Antibody mutations at the surface of a bacterial H protein

The target was a bacterial glycine cleavage system H protein, a small lipoyl carrier. Its site combined acidic helix and loop residues with an exposed loop running into a strand.

Target sequence: MKKFAESHEYVIVEGNVGTVGISVGAADELGDITYVDLPEVGKEIKKGDAVCSVESVKSAGDIYSPVSGKIIEVNSDLEDAPEKINEDAEGEGWIYKIELSDESELDSLKDED

Starting antibody Fv: VH: EVQLQQSGAELVRPGASVKLSCTTSGFTNPLYEIHWVKQRPEQGLEWIGRLFILNLSIKYDPKFQGKATITVDTSSNTAYLHLSSLTSEDTAVYYCDGFDAETQNIYWGPGTSVTVSS VL: DIVMTQSPSSLTVTTGEKVTMTCKSSQSLFSIILQKNFPTWYQQKPGQSPKLLIYWASTRASGVPDRFTGSGSGTDFTLSISGVQAEDLAVYYCQNDLITPLTFGAGTKLELK

Predicted complex (target, then binder):
Amino acid sequence: MKKFAESHEYVIVEGNVGTVGISVGAADELGDITYVDLPEVGKEIKKGDAVCSVESVKSAGDIYSPVSGKIIEVNSDLEDAPEKINEDAEGEGWIYKIELSDESELDSLKDED
Amino acid sequence: EVQLQQSGAELVRPGASVKLSCTTSGFTNPLYEIHWVKQRPEQGLEWIGRLFILNLSIKYDPKFQGKATITVDTSSNTAYLHLSSLTSEDTAVYYCDGFDAETQNIYWGPGTSVTVSS
Amino acid sequence: DIVMTQSPSSLTVTTGEKVTMTCKSSQSLFSIILQKNFPTWYQQKPGQSPKLLIYWASTRASGVPDRFTGSGSGTDFTLSISGVQAEDLAVYYCQNDLITPLTFGAGTKLELK
């Protein structure tokens, strides 16, 4: 199941684990991504929290979590290759995985970006 | 002094190709982000495409795909615009512009005039 | 493609007057992630290359006099010149700096009496 926030983050849910990133459209708007300040594994997150930041050739911006939970994995490939977000935002460009604490939060998310 | 130098005017026949150069000097990060812009005589500006050097990302306006090709020589801090199969519609001044992070400004080259005549 | 519509196409004024010109985009130039608008304004004096004036709708580039003011958000943007000087004779272009292709408006030509 894939859902989108109004701020263009997505979550792909498999079981109780959500994979979070930004949409293809958001990656296009940002332009070439030069740096991602990845979150720490184990951090507790509430829906709407700023989890990490992204820098592009245009500017810098925050990534807000579409869901609440505990971060269980980050995409460490983005440390050396942040352009993977531009290349495959909704696949190889995932940013973090979160163990969902409130699955009802998915009901307020959009089915499309 | 931050500046871009562009190659000299070209007078060419229809069907030919040309290679225009844009050399950066004084930039904190040479060639970091280079855009090419076309301006036909007495007309407005038209974005062709851009190069971002860190990952060699190149994007074009779809209208210029097949017409324009952007390449780079990092050893000489020079970007190139290749124009192929020239027609009278390609007669224009071609600008390059580049971003400099230290000054937070965009600098434009002087432009290269290309004239396509039969 | 985003269409950038500039108006008026030309203005004739006397030095010291205030001028206002507009730029309207066919789609919003606001980035939710970057929290900025992405119209860019350029000045092109006769026989010269364009020069950056304003980026992010309202931020003056280094070296641009205070008499140049950019404003607006979303789809509607304005460039104002308070106290026009003789050296301000130019064509002024706005550009979509958000989504490729990074289209320009047709320009507003400023002429002095």

HC and LC mark the antibody's heavy and light chains, numbered sequentially along each; residues without either label belong to the target. Initially, the HC loops met Asp32, Thr34, Val57 and Glu83, while the LC loops lay against Ser7, His8, Ala26, Glu29, Leu30 and Lys58 through Gly61. Every structure and outcome here was computed, and none was measured in an experiment.

1. With HC Phe52Asn, computed binding went up sharply from the start. The ring in CDR-H2 had rested on Asp32, Thr34 and Val57; the amide instead hydrogen-bonded to Asp32. HC Arg50 lost its salt bridge to Asp32, but HC Phe99, Ala101 and Gln104 all reached Val57. The gain may have owed as much to this rearrangement as to asparagine itself. This became the running best.

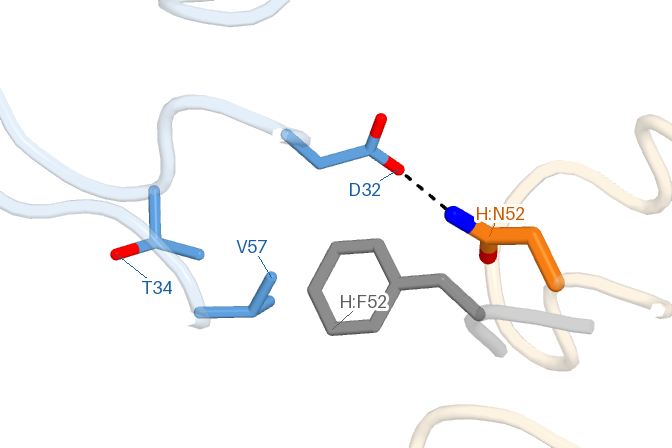
HC Phe52Asn near Asp32, Thr34 and Val57, with the old side chain gray, the new one orange and target residues blue. In every panel, a dashed line is a polar contact in that particular model; only those that persist from model to model count as bonds in the text.

2. LC Lys36Thr scored far below the running best. The lysine in CDR-L1 had hydrogen-bonded to Ser59, whereas threonine made no lasting contact, probably because it was too short.

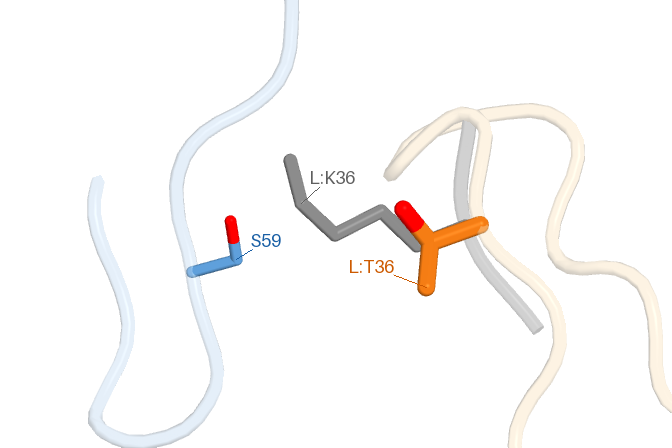
LC Lys36Thr beside Ser59.

3. For HC Ala101Leu with LC Ile99Asn, predicted affinity was lower. Leucine touched Val57 as alanine had, but asparagine only grazed Asp28 and Glu29, giving up isoleucine's packing on Glu29. LC Ser31 gained a hydrogen bond to Glu29, while HC Gln104 lost its bond to the Val57 backbone. Either mutation could have been responsible.

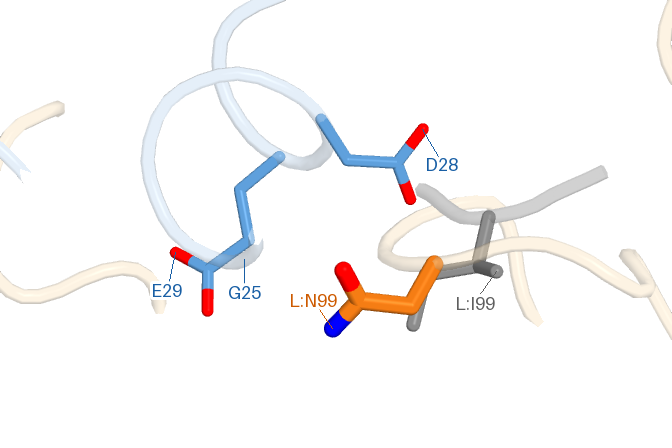
LC Ile99Asn with Gly25, Asp28 and Glu29.

4. LC Ile32Val left computed binding about level, so isoleucine stayed. Both side chains lay against Ser7 and His8, suggesting that isoleucine's extra carbon contributed little at this CDR-L1 position.

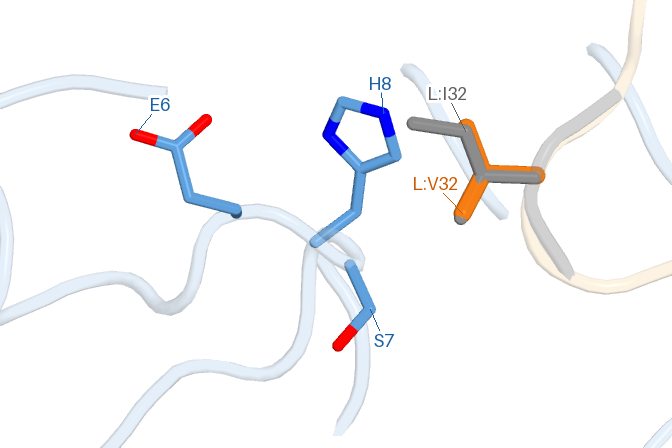
LC Ile32Val next to Glu6, Ser7 and His8.

5. Under LC Lys36Asn, the modelled interface deteriorated badly. The hydrogen bond to Ser59 vanished with nothing in its place. Asparagine can donate such bonds, but like threonine it presumably lacked the reach, and it also gave up a positive charge near an acidic target.

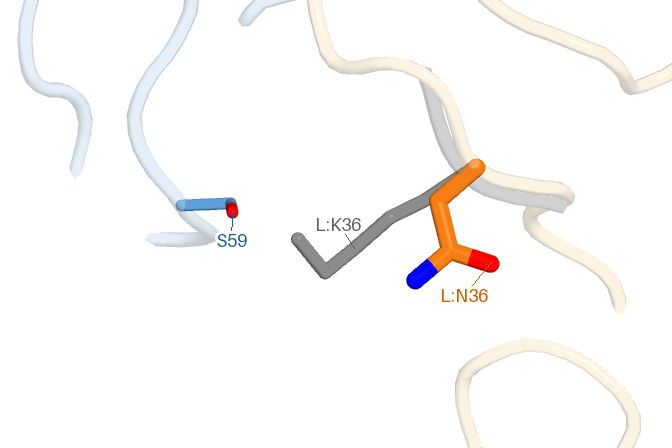
LC Lys36Asn beside Ser59.

6. LC Leu34Val sent computed binding down steeply. Leucine had spanned Leu30, Ser59 and Ala60, and valine kept only Ser59. The bonds from LC Lys36 to Ser59 and HC Gln104 to Val57 disappeared, as did LC Phe38's packing on Lys58. Gains elsewhere, including the HC Arg50 salt bridge, did not compensate. The shorter side chain apparently left this patch underfilled and unsettled its neighbours.

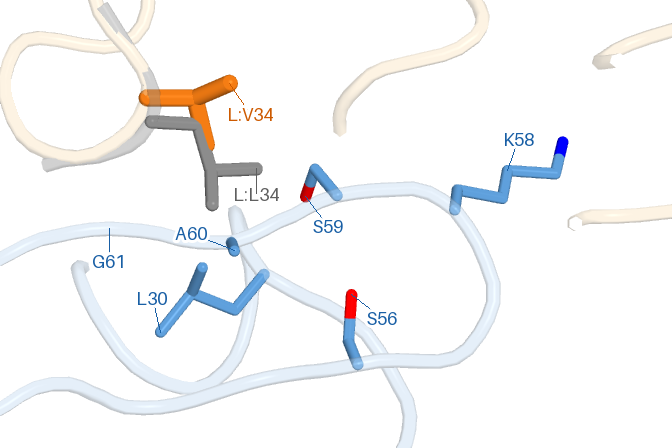
LC Leu34Val among Leu30, Lys58, Ser59, Ala60 and Gly61.

7. Together, HC Tyr32Arg and LC Lys36Arg scored far below the running best. The HC arginine still lay against Val57, and the LC arginine still hydrogen-bonded to Ser59. The contacts did not explain the drop, and neither mutation was tested alone.

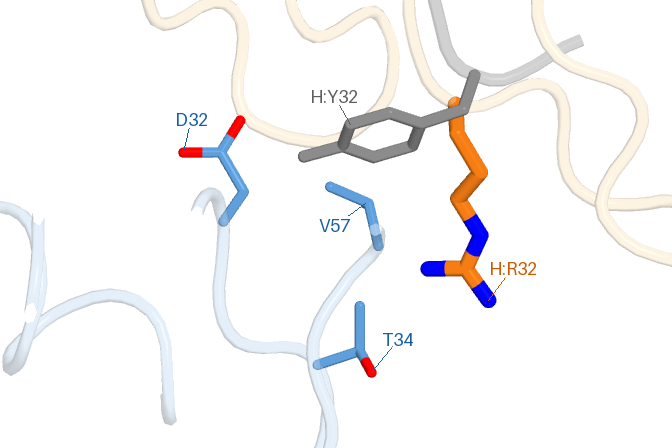
HC Tyr32Arg near Asp32, Thr34 and Val57.

8. Predicted affinity was much lower with LC Phe38His. Phenylalanine had packed against Lys58, whose long hydrocarbon stem suits a nonpolar ring. The smaller, more polar histidine may have served it poorly, but this variant could not be placed reliably on the target, so its contacts were unknown.

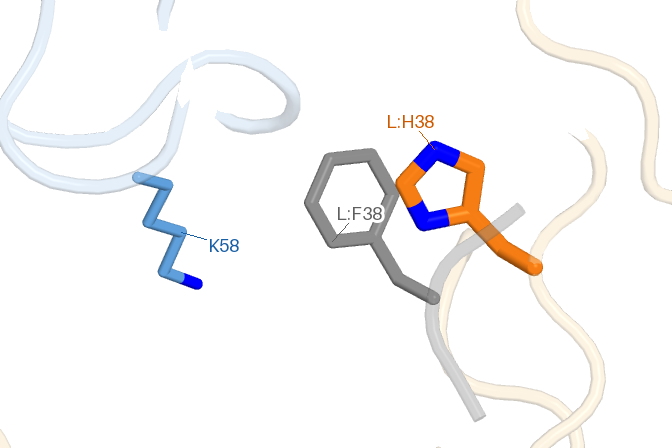
LC Phe38His with Lys58.

9. Pairing LC Leu34Phe with LC Asp97Leu made little difference to computed binding, and neither was kept. Phenylalanine retained leucine's contacts and added Lys58 and Gly61, and HC Arg50 regained its salt bridge. LC residue 97 still bonded to Lys58 through the backbone, an interaction that needs no particular side chain. The patch seemed to have room for a ring, although opposing effects could have cancelled.

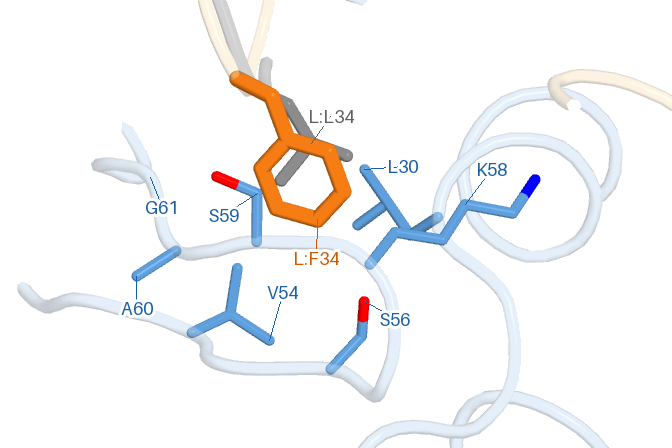
LC Leu34Phe among Leu30, Val54 and Lys58 through Gly61.

10. With HC Phe99Leu, the modelled interface improved. The CDR-H3 phenylalanine had touched Val57, while leucine had no consistent target contact. However, HC Glu33 now packed on Val57, and HC Arg50 formed its salt bridge with Asp32. Removing bulk may have let these neighbours settle closer. This variant became the running best.

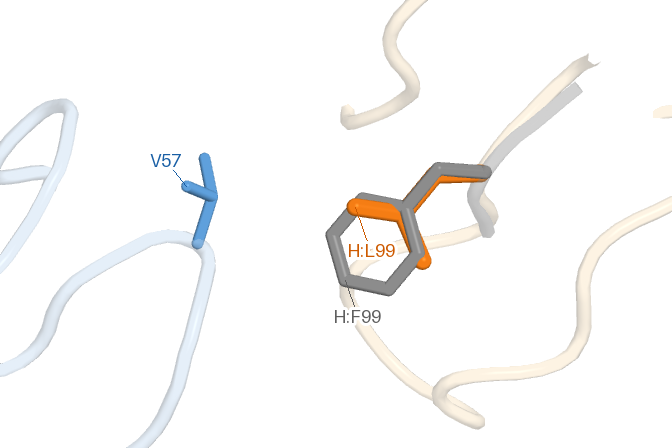
HC Phe99Leu near Val57.

11. The combination of LC Ile32Glu and LC Leu98Arg brought a large fall in predicted affinity. Glutamate still touched Ser7 and His8. Arginine kept leucine's packing on Glu29 and backbone bond to Lys58, and added a salt bridge to Glu29. New hydrogen bonds formed elsewhere, while LC Ile33 lost contact with Ile63. Stripping water from two new charges may have cost more than these bonds repaid, but the mutations' effects could not be separated.

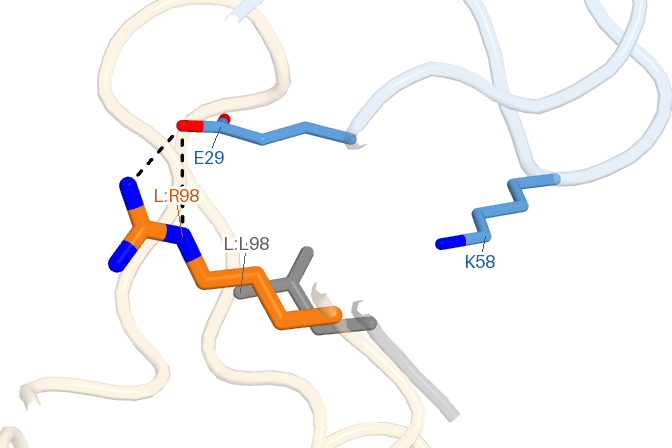
LC Leu98Arg with Glu29 and Lys58.

12. HC Asn52Phe with HC Ser57Thr scored above the running best and replaced it. The restored ring again covered Asp32, Thr34 and Val57, while threonine only brushed Asp32 and Glu83, so both positions lost their hydrogen bonds to Asp32. HC Asn55 met Glu83, and LC Thr100 hydrogen-bonded to Asp28, which lost a salt bridge from HC Lys59. LC Ile99 also left Glu29. Since removing this ring had once helped, its value probably depended on its surroundings, now including HC Thr57 and Leu99.

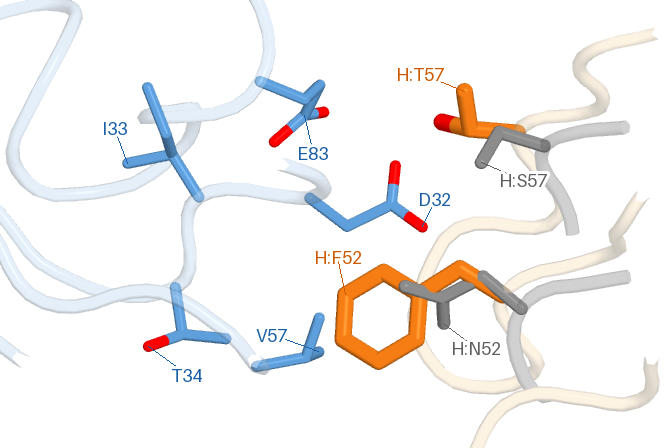
HC Asn52Phe and HC Ser57Thr near Asp32, Ile33, Thr34, Val57 and Glu83.

13. Computed binding went down with LC Phe38Trp. Tryptophan kept the Lys58 contact and extended to Ser59, while nearby LC Ile33 exchanged Gly61 for Ala26. The larger ring perhaps displaced its neighbours; phenylalanine appeared to fit better than either alternative.

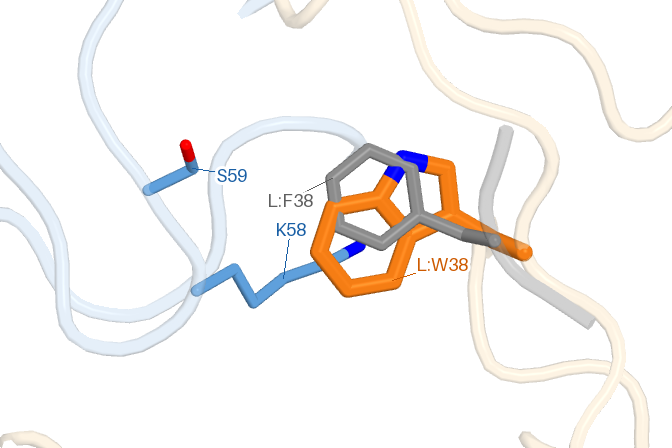
LC Phe38Trp against Lys58 and Ser59.

14. HC Leu31Thr scored about level with the running best and was set aside. The CDR-H1 leucine had only skimmed Thr34, and threonine had no regular partner, so there was probably little to lose.

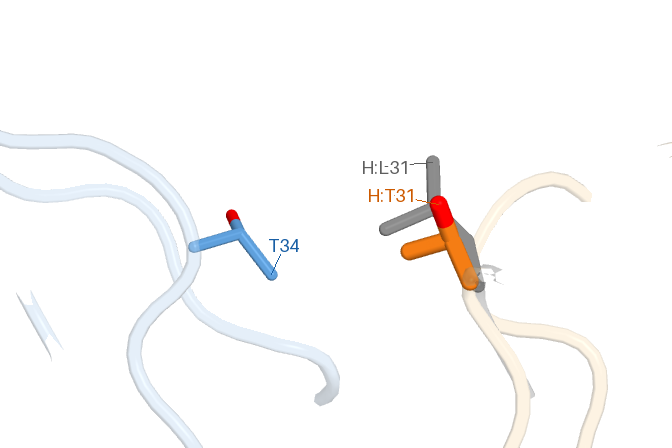
HC Leu31Thr near Thr34.

15. After HC Glu33Gln, predicted affinity was essentially unchanged, and glutamate stayed. Glutamine preserved the packing on Val57 and replaced a close approach of like charges with a hydrogen bond to Asp32. That sensible chemistry brought no clear gain, perhaps because HC Arg50 already offset the repulsion.

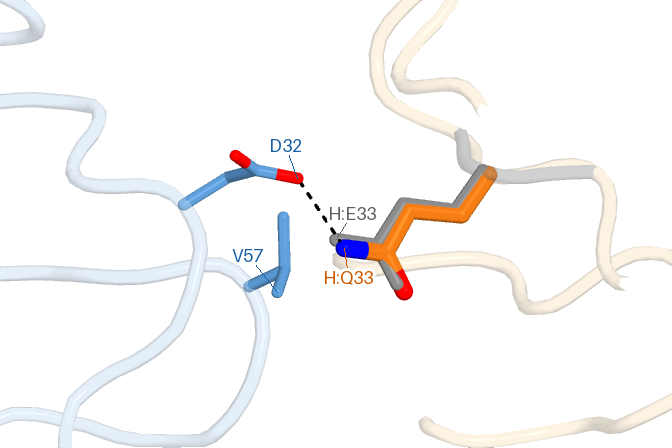
HC Glu33Gln with Asp32 and Val57.

The overall best was variant 12, which scored far above the start and had a confidently modelled interface. With HC Phe52 restored, it differed from the start only by HC Ser57Thr and HC Phe99Leu.

Final antibody Fv: VH: EVQLQQSGAELVRPGASVKLSCTTSGFTNPLYEIHWVKQRPEQGLEWIGRLFILNLTIKYDPKFQGKATITVDTSSNTAYLHLSSLTSEDTAVYYCDGLDAETQNIYWGPGTSVTVSS VL: DIVMTQSPSSLTVTTGEKVTMTCKSSQSLFSIILQKNFPTWYQQKPGQSPKLLIYWASTRASGVPDRFTGSGSGTDFTLSISGVQAEDLAVYYCQNDLITPLTFGAGTKLELK

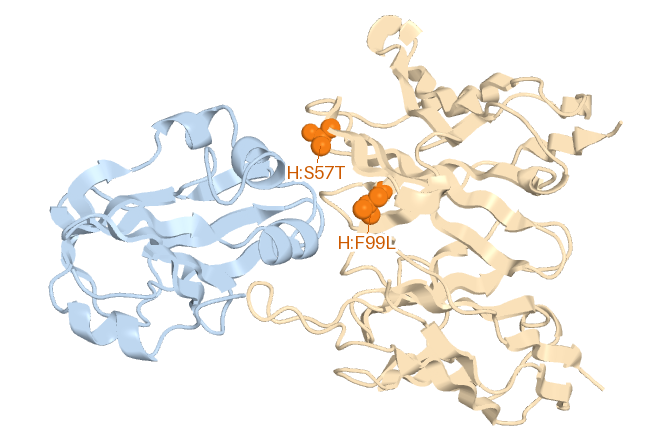
The final complex, with the target pale blue, the antibody pale orange and side chains differing from the start as orange spheres.

For this target, the predictions favored a close fit along Val57 to Gly61. On the LC, that meant lysine at 36 reaching Ser59, phenylalanine at 38 against Lys58, and a hydrophobic residue at least as large as leucine at 34, covering Leu30 and Ala60. Backbone bonds from LC 97 and 98 held Lys58, and LC Thr100 bonded to Asp28. On the HC, Arg50 paired with Asp32, while Glu33, Phe52, Ala101 and Gln104 surrounded Val57. Leucine was preferred to phenylalanine at HC 99, and the ring at HC 52 was favored only in the later setting, introduced with Thr57.

The predictions argued against shortening LC 34 or 36 and against histidine or tryptophan at LC 38. Although the site was acidic, both paired variants that introduced arginine lowered computed binding greatly, and extra contacts alone were no guarantee of higher predicted affinity.